The target is the nucleotide exchange factor GrpE from an unclassified Acidobacteriota bacterium, or possibly one domain of it.

Target sequence: MDLDEAYKKLAERQREVEEKLRELAALADEVATAQHQFRRVEMDKFEELNQALEAALEDYARARRRFGEALQGE

Starting antibody Fv, numbered sequentially along each chain: VH: EVQLQQSGAELVKPGASVKLSCKASGYTSTESFIHWVKQRPGRGLEWIGRILPEVIFIKYNLKFKSKATLTVDKPSSTAYMQLSSLTSEDSAVYYCARGPAFGPPSLEYWGQGTTLTVSS VL: QAVVTQESALTTSPGETVTLTCRSSTGAVNTDYDANWVQEKPRHLFTGLIGGTSNRVPGVPARFSGSLIGNKAALTITGAQTEDEAIYFCALVLSGVYVFGGGTKLTVL

Computed backbone of the complex, before any changes:
Amino acid sequence: MDLDEAYKKLAERQREVEEKLRELAALADEVATAQHQFRRVEMDKFEELNQALEAALEDYARARRRFGEALQGE
Amino acid sequence: EVQLQQSGAELVKPGASVKLSCKASGYTSTESFIHWVKQRPGRGLEWIGRILPEVIFIKYNLKFKSKATLTVDKPSSTAYMQLSSLTSEDSAVYYCARGPAFGPPSLEYWGQGTTLTVSS
Amino acid sequence: QAVVTQESALTTSPGETVTLTCRSSTGAVNTDYDANWVQEKPRHLFTGLIGGTSNRVPGVPARFSGSLIGNKAALTITGAQTEDEAIYFCALVLSGVYVFGGGTKLTVL
Repeated sequence: MDLDEAYKKLAERQREVEEKLRELAALADEVATAQHQFRRVEMDKFEELNQALEAALEDYARARRRFGEALQGE
Repeated sequence: EVQLQQSGAELVKPGASVKLSCKASGYTSTESFIHWVKQRPGRGLEWIGRILPEVIFIKYNLKFKSKATLTVDKPSSTAYMQLSSLTSEDSAVYYCARGPAFGPPSLEYWGQGTTLTVSS
Repeated sequence: QAVVTQESALTTSPGETVTLTCRSSTGAVNTDYDANWVQEKPRHLFTGLIGGTSNRVPGVPARFSGSLIGNKAALTITGAQTEDEAIYFCALVLSGVYVFGGGTKLTVL
């Protein structure tokens, strides 16, 4: 894999993680501001964002490993 | 310097629940997971799960999903693990450990451990 | 499920190079895994050494290095010192789940 391509993919995956993290943080803040327990709709969204963040972290981890291999001439 | 201070030893009866704590101190500019690890003599180490305190992002080892509940009190920088329906198999030393959430997976800094004894 | 296996014990001498290994029961430890290495000293003193297979935890001496060798993860101590006498655990990380080995007791005579 070309080093430049590996770097660009790593940066893209990092932005995806940051976006999902911001979305999850915004939901948690919204619920805290409303001072109520999670409603069913909010619980469903929280679980969806958790799964999305987990997937984004897995994609980021793979991109990080591929970038590391490209640096070593793999 | 990052330090993790864990709560003191617990002696509890079978069937009860216990809540163990892990207080983080020292400043870091990076988001970090707090991990929980079980150690029994002769049984090595078992990873229980981890939590990202900033957004309550949790993952469990499936073996422990019905046994352990991870929570956090963000104002006090304290993570908690509750163990339910205790049996003698839950007697162990429990550690918390800290590692970066957005870098290579790592268990960088460890607490001193909390000894839990479940005795009838 | 996967079983992670380490040497139960190794003996070395000050100044020698020693390599500890970490293998999975399900196959080769390849680049789909991240290996972690942790040191346990007496009185339950745990210290992280290596994360992400080869990334040294800040403050860990340069004599500790992590790599993949053949089908295993490896921790190499180049120029072992008497204070390196400890138990060393590896953990293999796949999809965010950690699986620990049984630990290697390193004796430095």

None of these binders was made or assayed, so all structures and effects on binding are predictions.

The first design carried heavy R50P in CDR-H2, where Arg50 had formed a salt bridge with target Glu54. It was predicted to bind more weakly than the starting Fv, which remained the template. Pro50 could not be placed reliably against the target. Proline removes the positive charge and restricts the backbone, and either effect could have been responsible.

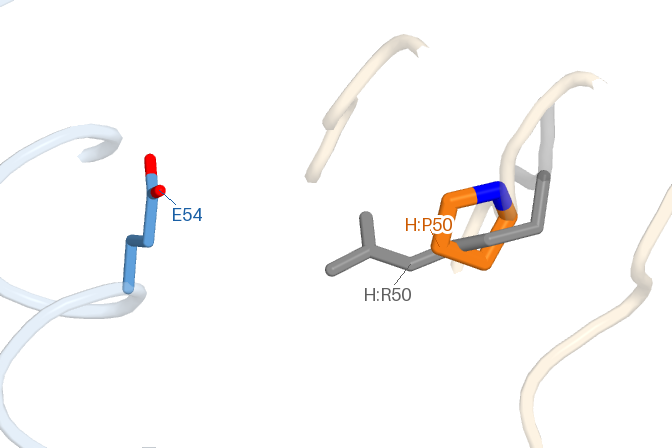
Heavy R50P and target Glu54, with the old side chain in gray, the new one in orange and the target in blue. These views use one predicted model apiece and draw its polar contacts as dashes; the text follows the consensus of the predictions, so the two can differ.

Light S95K replaced a CDR-L3 serine that only grazed target Glu54 and Glu58. Computed binding stayed about level, and the mutation was not kept. Lys95 brushed Glu58 without forming a salt bridge, while heavy Gly103 lost its backbone hydrogen bond to target Arg64. Merely bringing opposite charges near each other seemed to offer little.

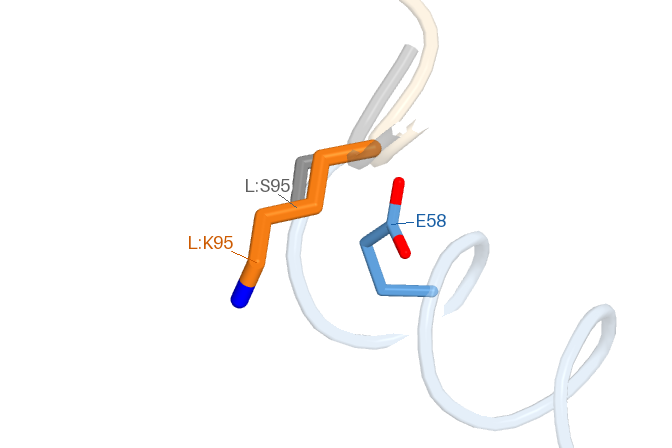
Light S95K beside target Glu58.

In CDR-H1, heavy E31Y changed a glutamate that made slight contact with target Leu21. This design was predicted to bind much more tightly and became the template. Tyr31 packed against Leu21, probably because an aromatic ring covers a leucine far better than a charged carboxylate does. CDR-H3 also rearranged its contacts: the heavy Gly103 backbone hydrogen-bonded to target Tyr60 instead of Arg64, and heavy Pro104 stopped packing against Arg64.

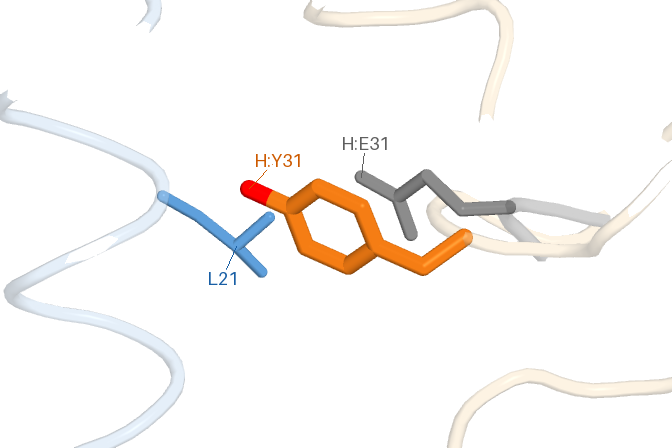
Heavy E31Y beside target Leu21.

Heavy F102Y added a hydroxyl to the CDR-H3 phenylalanine that lay against target Gln14, Val17, Glu18, Leu21 and Tyr60. Computed binding went down, so Phe102 stayed. Tyr102 still packed against Gln14, Val17 and Tyr60, but exchanged its packing on Glu18 and Leu21 for a hydrogen bond to Glu18. Elsewhere, heavy Pro104 settled against target Arg64, and light Ser95 hydrogen-bonded to target Glu58. The new bonds apparently did not repay the lost packing and the cost of taking a hydroxyl out of water.

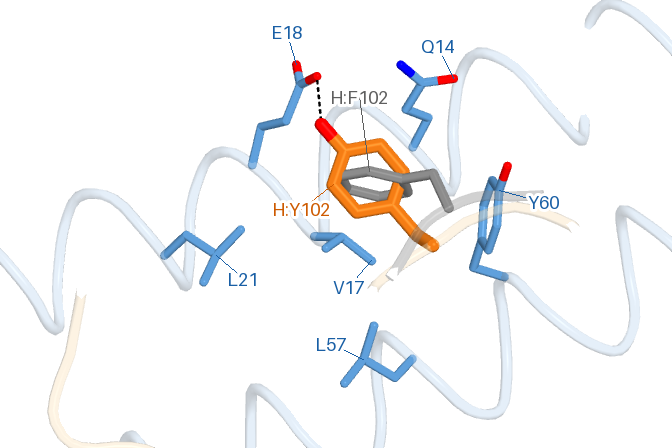
Heavy F102Y among target Gln14, Val17, Glu18, Leu21, Leu57 and Tyr60.

The next design made light T31V in CDR-L1. Thr31 had hydrogen-bonded to target Arg65 through its own backbone, and had both packed against and hydrogen-bonded to target Glu69. Predicted binding was essentially unchanged, and the template retained threonine. Valine, similar in shape but without a hydroxyl, preserved everything except the hydrogen bond to Glu69, suggesting that this bond contributed little.

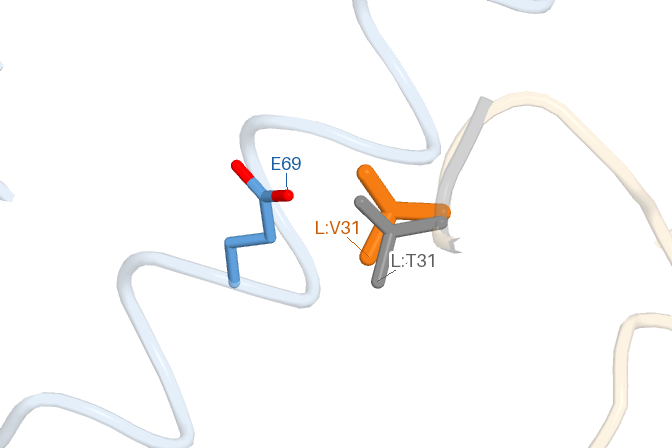
Light T31V beside target Glu69.

Nearby, light D34L replaced the aspartate that formed salt bridges with target Arg64 and Arg65. The mutation was predicted to diminish binding sharply and was dropped. No dependable pose emerged for Leu34. A leucine cannot balance the charge of neighboring arginines, so the aspartate was probably an important anchor.

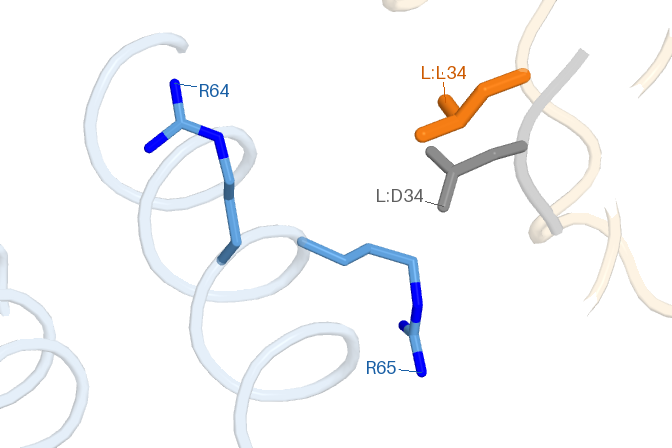
Light D34L with target Arg64 and Arg65.

Heavy F57M altered a CDR-H2 ring that rested on target Asn50, Leu53, Glu54 and Leu57. Computed binding fell steeply, and the template kept Phe57. The position of Met57 on the target was uncertain. Methionine is also hydrophobic, but its narrow, flexible chain may have been a poor substitute for a rigid face spread across the helix.

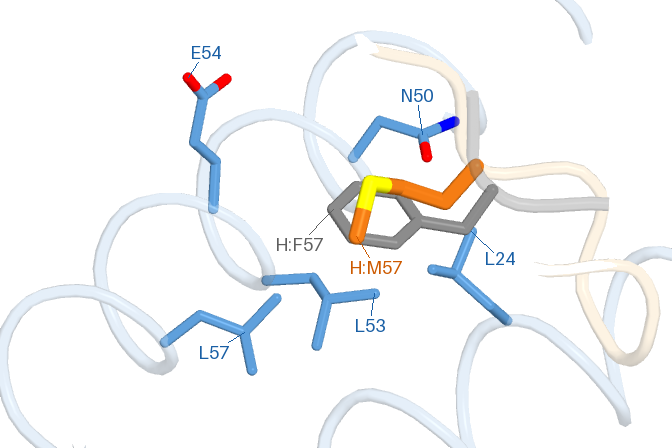
Heavy F57M with target Leu24, Asn50, Leu53, Glu54 and Leu57.

Light T31N returned to the threonine that contacted target Arg65 and Glu69. The design was predicted to bind about as well as the template and was not adopted. Asn31 kept the threonine's interactions, and added packing on Arg65 and a hydrogen bond to that residue's backbone. With threonine, valine and asparagine performing alike, the side chain seemed to matter little, perhaps because all of them preserved the hydrogen bond from the binder's backbone to Arg65.

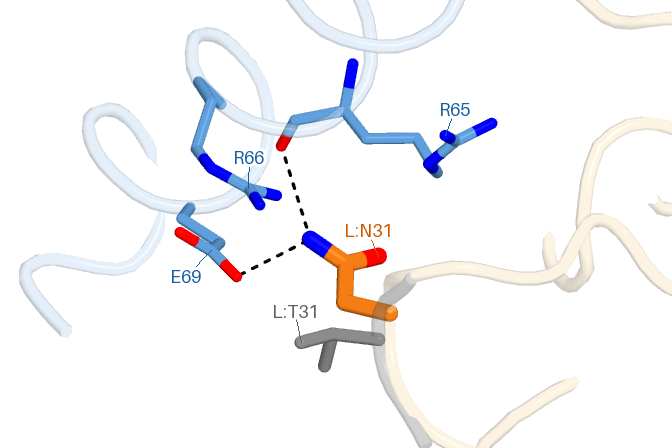
Light T31N with target Arg65, Arg66 and Glu69.

Heavy Y31H put a histidine in place of the tyrosine packed against target Leu21. Weaker binding was predicted, and Tyr31 remained. His31 hardly reached the leucine, much like the original glutamate. Aromatic character alone appeared insufficient, with the larger, less polar tyrosine ring providing better cover.

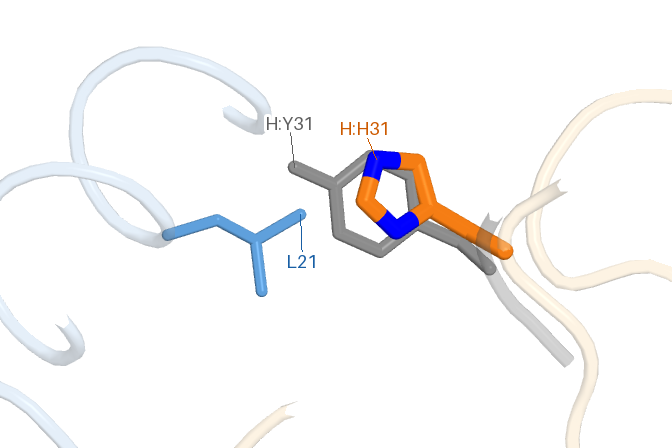
Heavy Y31H beside target Leu21.

In CDR-L3, light Y98W enlarged a residue that had no consistent contact with the target. Computed binding went up, and this design became the template. Trp98 made no lasting contact either, but the heavy Gly103 backbone regained its hydrogen bond to target Arg64 while keeping the one to Tyr60. The larger ring may have supported the neighboring CDR-H3 loop, although the contacts did not establish the cause.

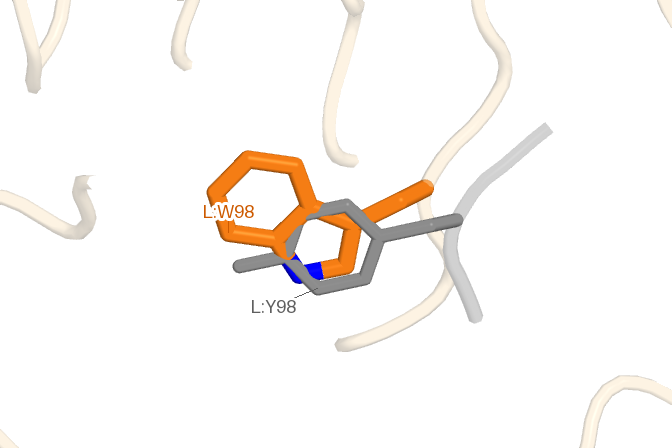
Light Y98W, with no target residue close enough to be drawn.

Light S95K was then tried on this template, where Ser95 again lightly touched target Glu54 and Glu58. The mutation made no appreciable difference to predicted binding and was left out. This time Lys95 packed against Glu58, though still without a salt bridge. Similar outcomes on both templates suggested that lysine had little to gain here.

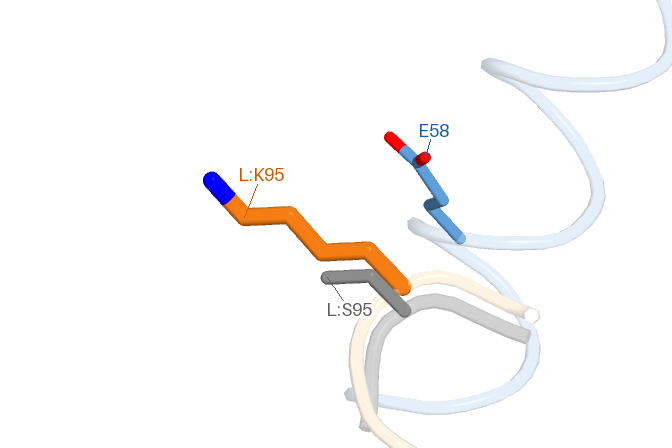
Light S95K and target Glu58 on the template containing light Trp98.

Heavy G103L introduced a side chain at the CDR-H3 glycine whose backbone hydrogen-bonded to target Tyr60 and Arg64. This design was predicted to bind far more weakly, so glycine was retained. Leu103 lost both bonds and only skimmed Arg64, while heavy Phe102 left target Gln14, Glu18 and Tyr60 for Leu57. Heavy Ile58 gained a backbone hydrogen bond to target Asn50, and heavy Lys59 packed against target Glu54, but these did not compensate. Glycine's small size or backbone freedom probably let the loop lie close to the helix.

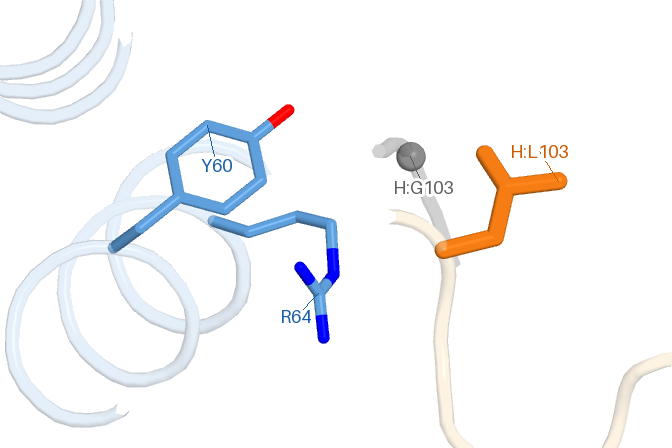
Heavy G103L with target Tyr60 and Arg64.

Light Y33K changed a CDR-L1 tyrosine in marginal contact with target Arg65. Computed binding held roughly steady, and the template was unchanged. Lys33 had no persistent target contact. Light Asp32 began packing against Arg65, while light Thr31 lost its backbone bond to Arg65 and its packing on target Glu69. These shifts may have offset each other, or the contacts of Thr31 may simply have been of minor importance.

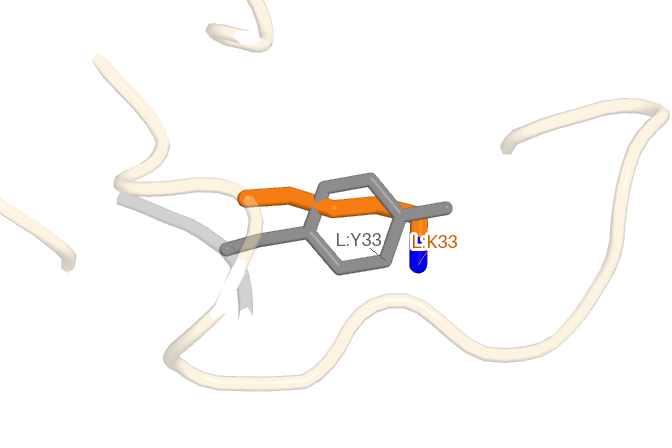
Light Y33K, with no target residue near enough to be shown.

Heavy P104L replaced a CDR-H3 proline that only just touched target Arg64. A large loss of binding was predicted, and the mutation was discarded. Leu104 packed against Arg64 and heavy Lys59 against target Glu54, but heavy Gly103 lost its bonds to target Tyr60 and Arg64, and heavy Phe102 came away from Tyr60. Proline's likely role was to hold the loop in a shape that positioned its neighbors.

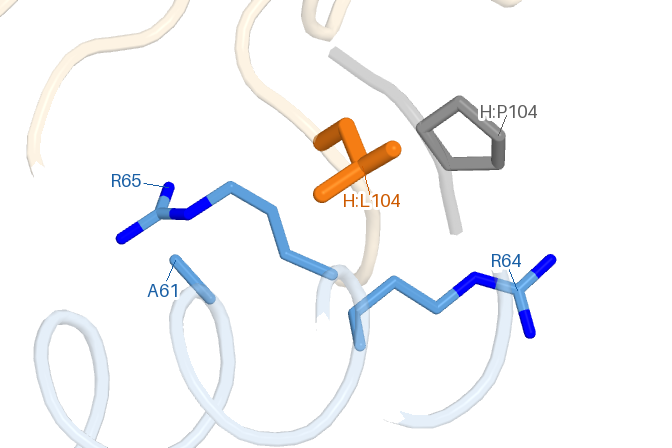
Heavy P104L with target Ala61, Arg64 and Arg65.

Heavy A101L lengthened a CDR-H3 alanine that had glancing contacts with target Leu57 and Tyr60. The mutation was predicted to boost binding and was carried forward. Leu101 packed against Leu57, as heavy Phe33 now did too. Heavy Lys59 gained packing on target Glu54, while heavy Phe102 gave up target Leu21. The leucine probably filled hydrophobic space that alanine had left open, without disturbing the backbone bonds of heavy Gly103.

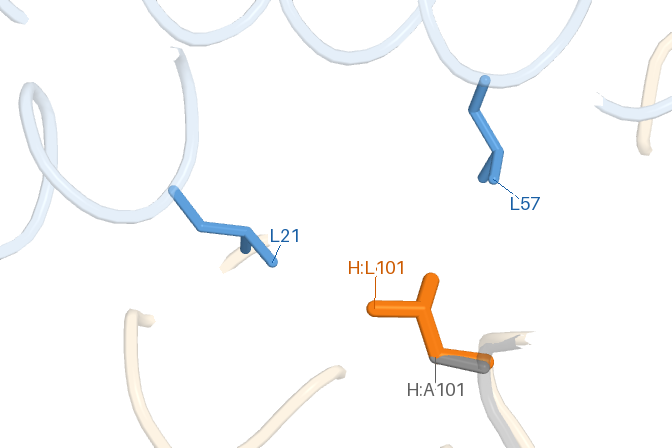
Heavy A101L with target Leu21 and Leu57.

The best design combined heavy E31Y, light Y98W and heavy A101L. It was predicted to bind much more tightly than the starting Fv, with moderate confidence in the modelled interface.

Final sequence: VH: EVQLQQSGAELVKPGASVKLSCKASGYTSTYSFIHWVKQRPGRGLEWIGRILPEVIFIKYNLKFKSKATLTVDKPSSTAYMQLSSLTSEDSAVYYCARGPLFGPPSLEYWGQGTTLTVSS VL: QAVVTQESALTTSPGETVTLTCRSSTGAVNTDYDANWVQEKPRHLFTGLIGGTSNRVPGVPARFSGSLIGNKAALTITGAQTEDEAIYFCALVLSGVWVFGGGTKLTVL

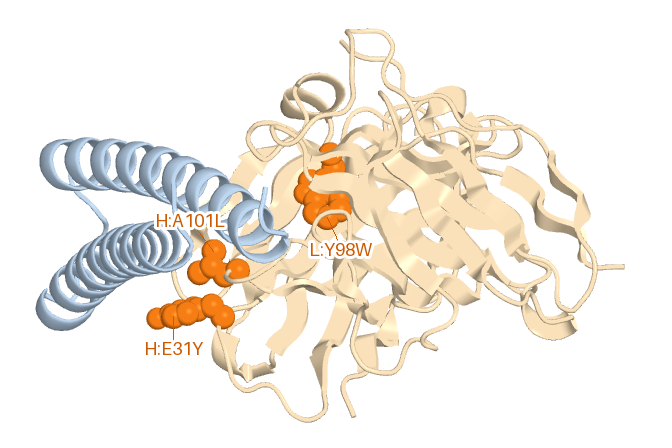
The final complex, with the target in pale blue, the binder in pale orange and side chains that differ from the start as orange spheres.

The predictions favor hydrophobic cover over the target's helical face. That means a large ring such as heavy Tyr31 on target Leu21, heavy Leu101 and Phe33 on target Leu57, and phenylalanines at heavy 57, across target Leu53, Glu54 and Leu57, and at heavy 102, against target Gln14, Val17, Glu18 and Tyr60. Heavy Val55 covered target Leu21, Leu24 and Ala25, but was never varied.

They also favor complementary charges, with light Asp34 facing target Arg64 and Arg65, and heavy Arg50 facing target Glu54 alongside the unvaried heavy Lys59. Heavy Gly103 and Pro104 appear necessary to present the loop's backbone to target Tyr60 and Arg64, and tryptophan at light 98 seems to help indirectly. Light 31, 33 and 95 tolerated the substitutions tried, without benefit. The predictions argue against removing the charged anchors, putting bulky side chains at heavy 103 or 104, or replacing well-packed rings with more polar or flexible residues, even when doing so adds a hydrogen bond.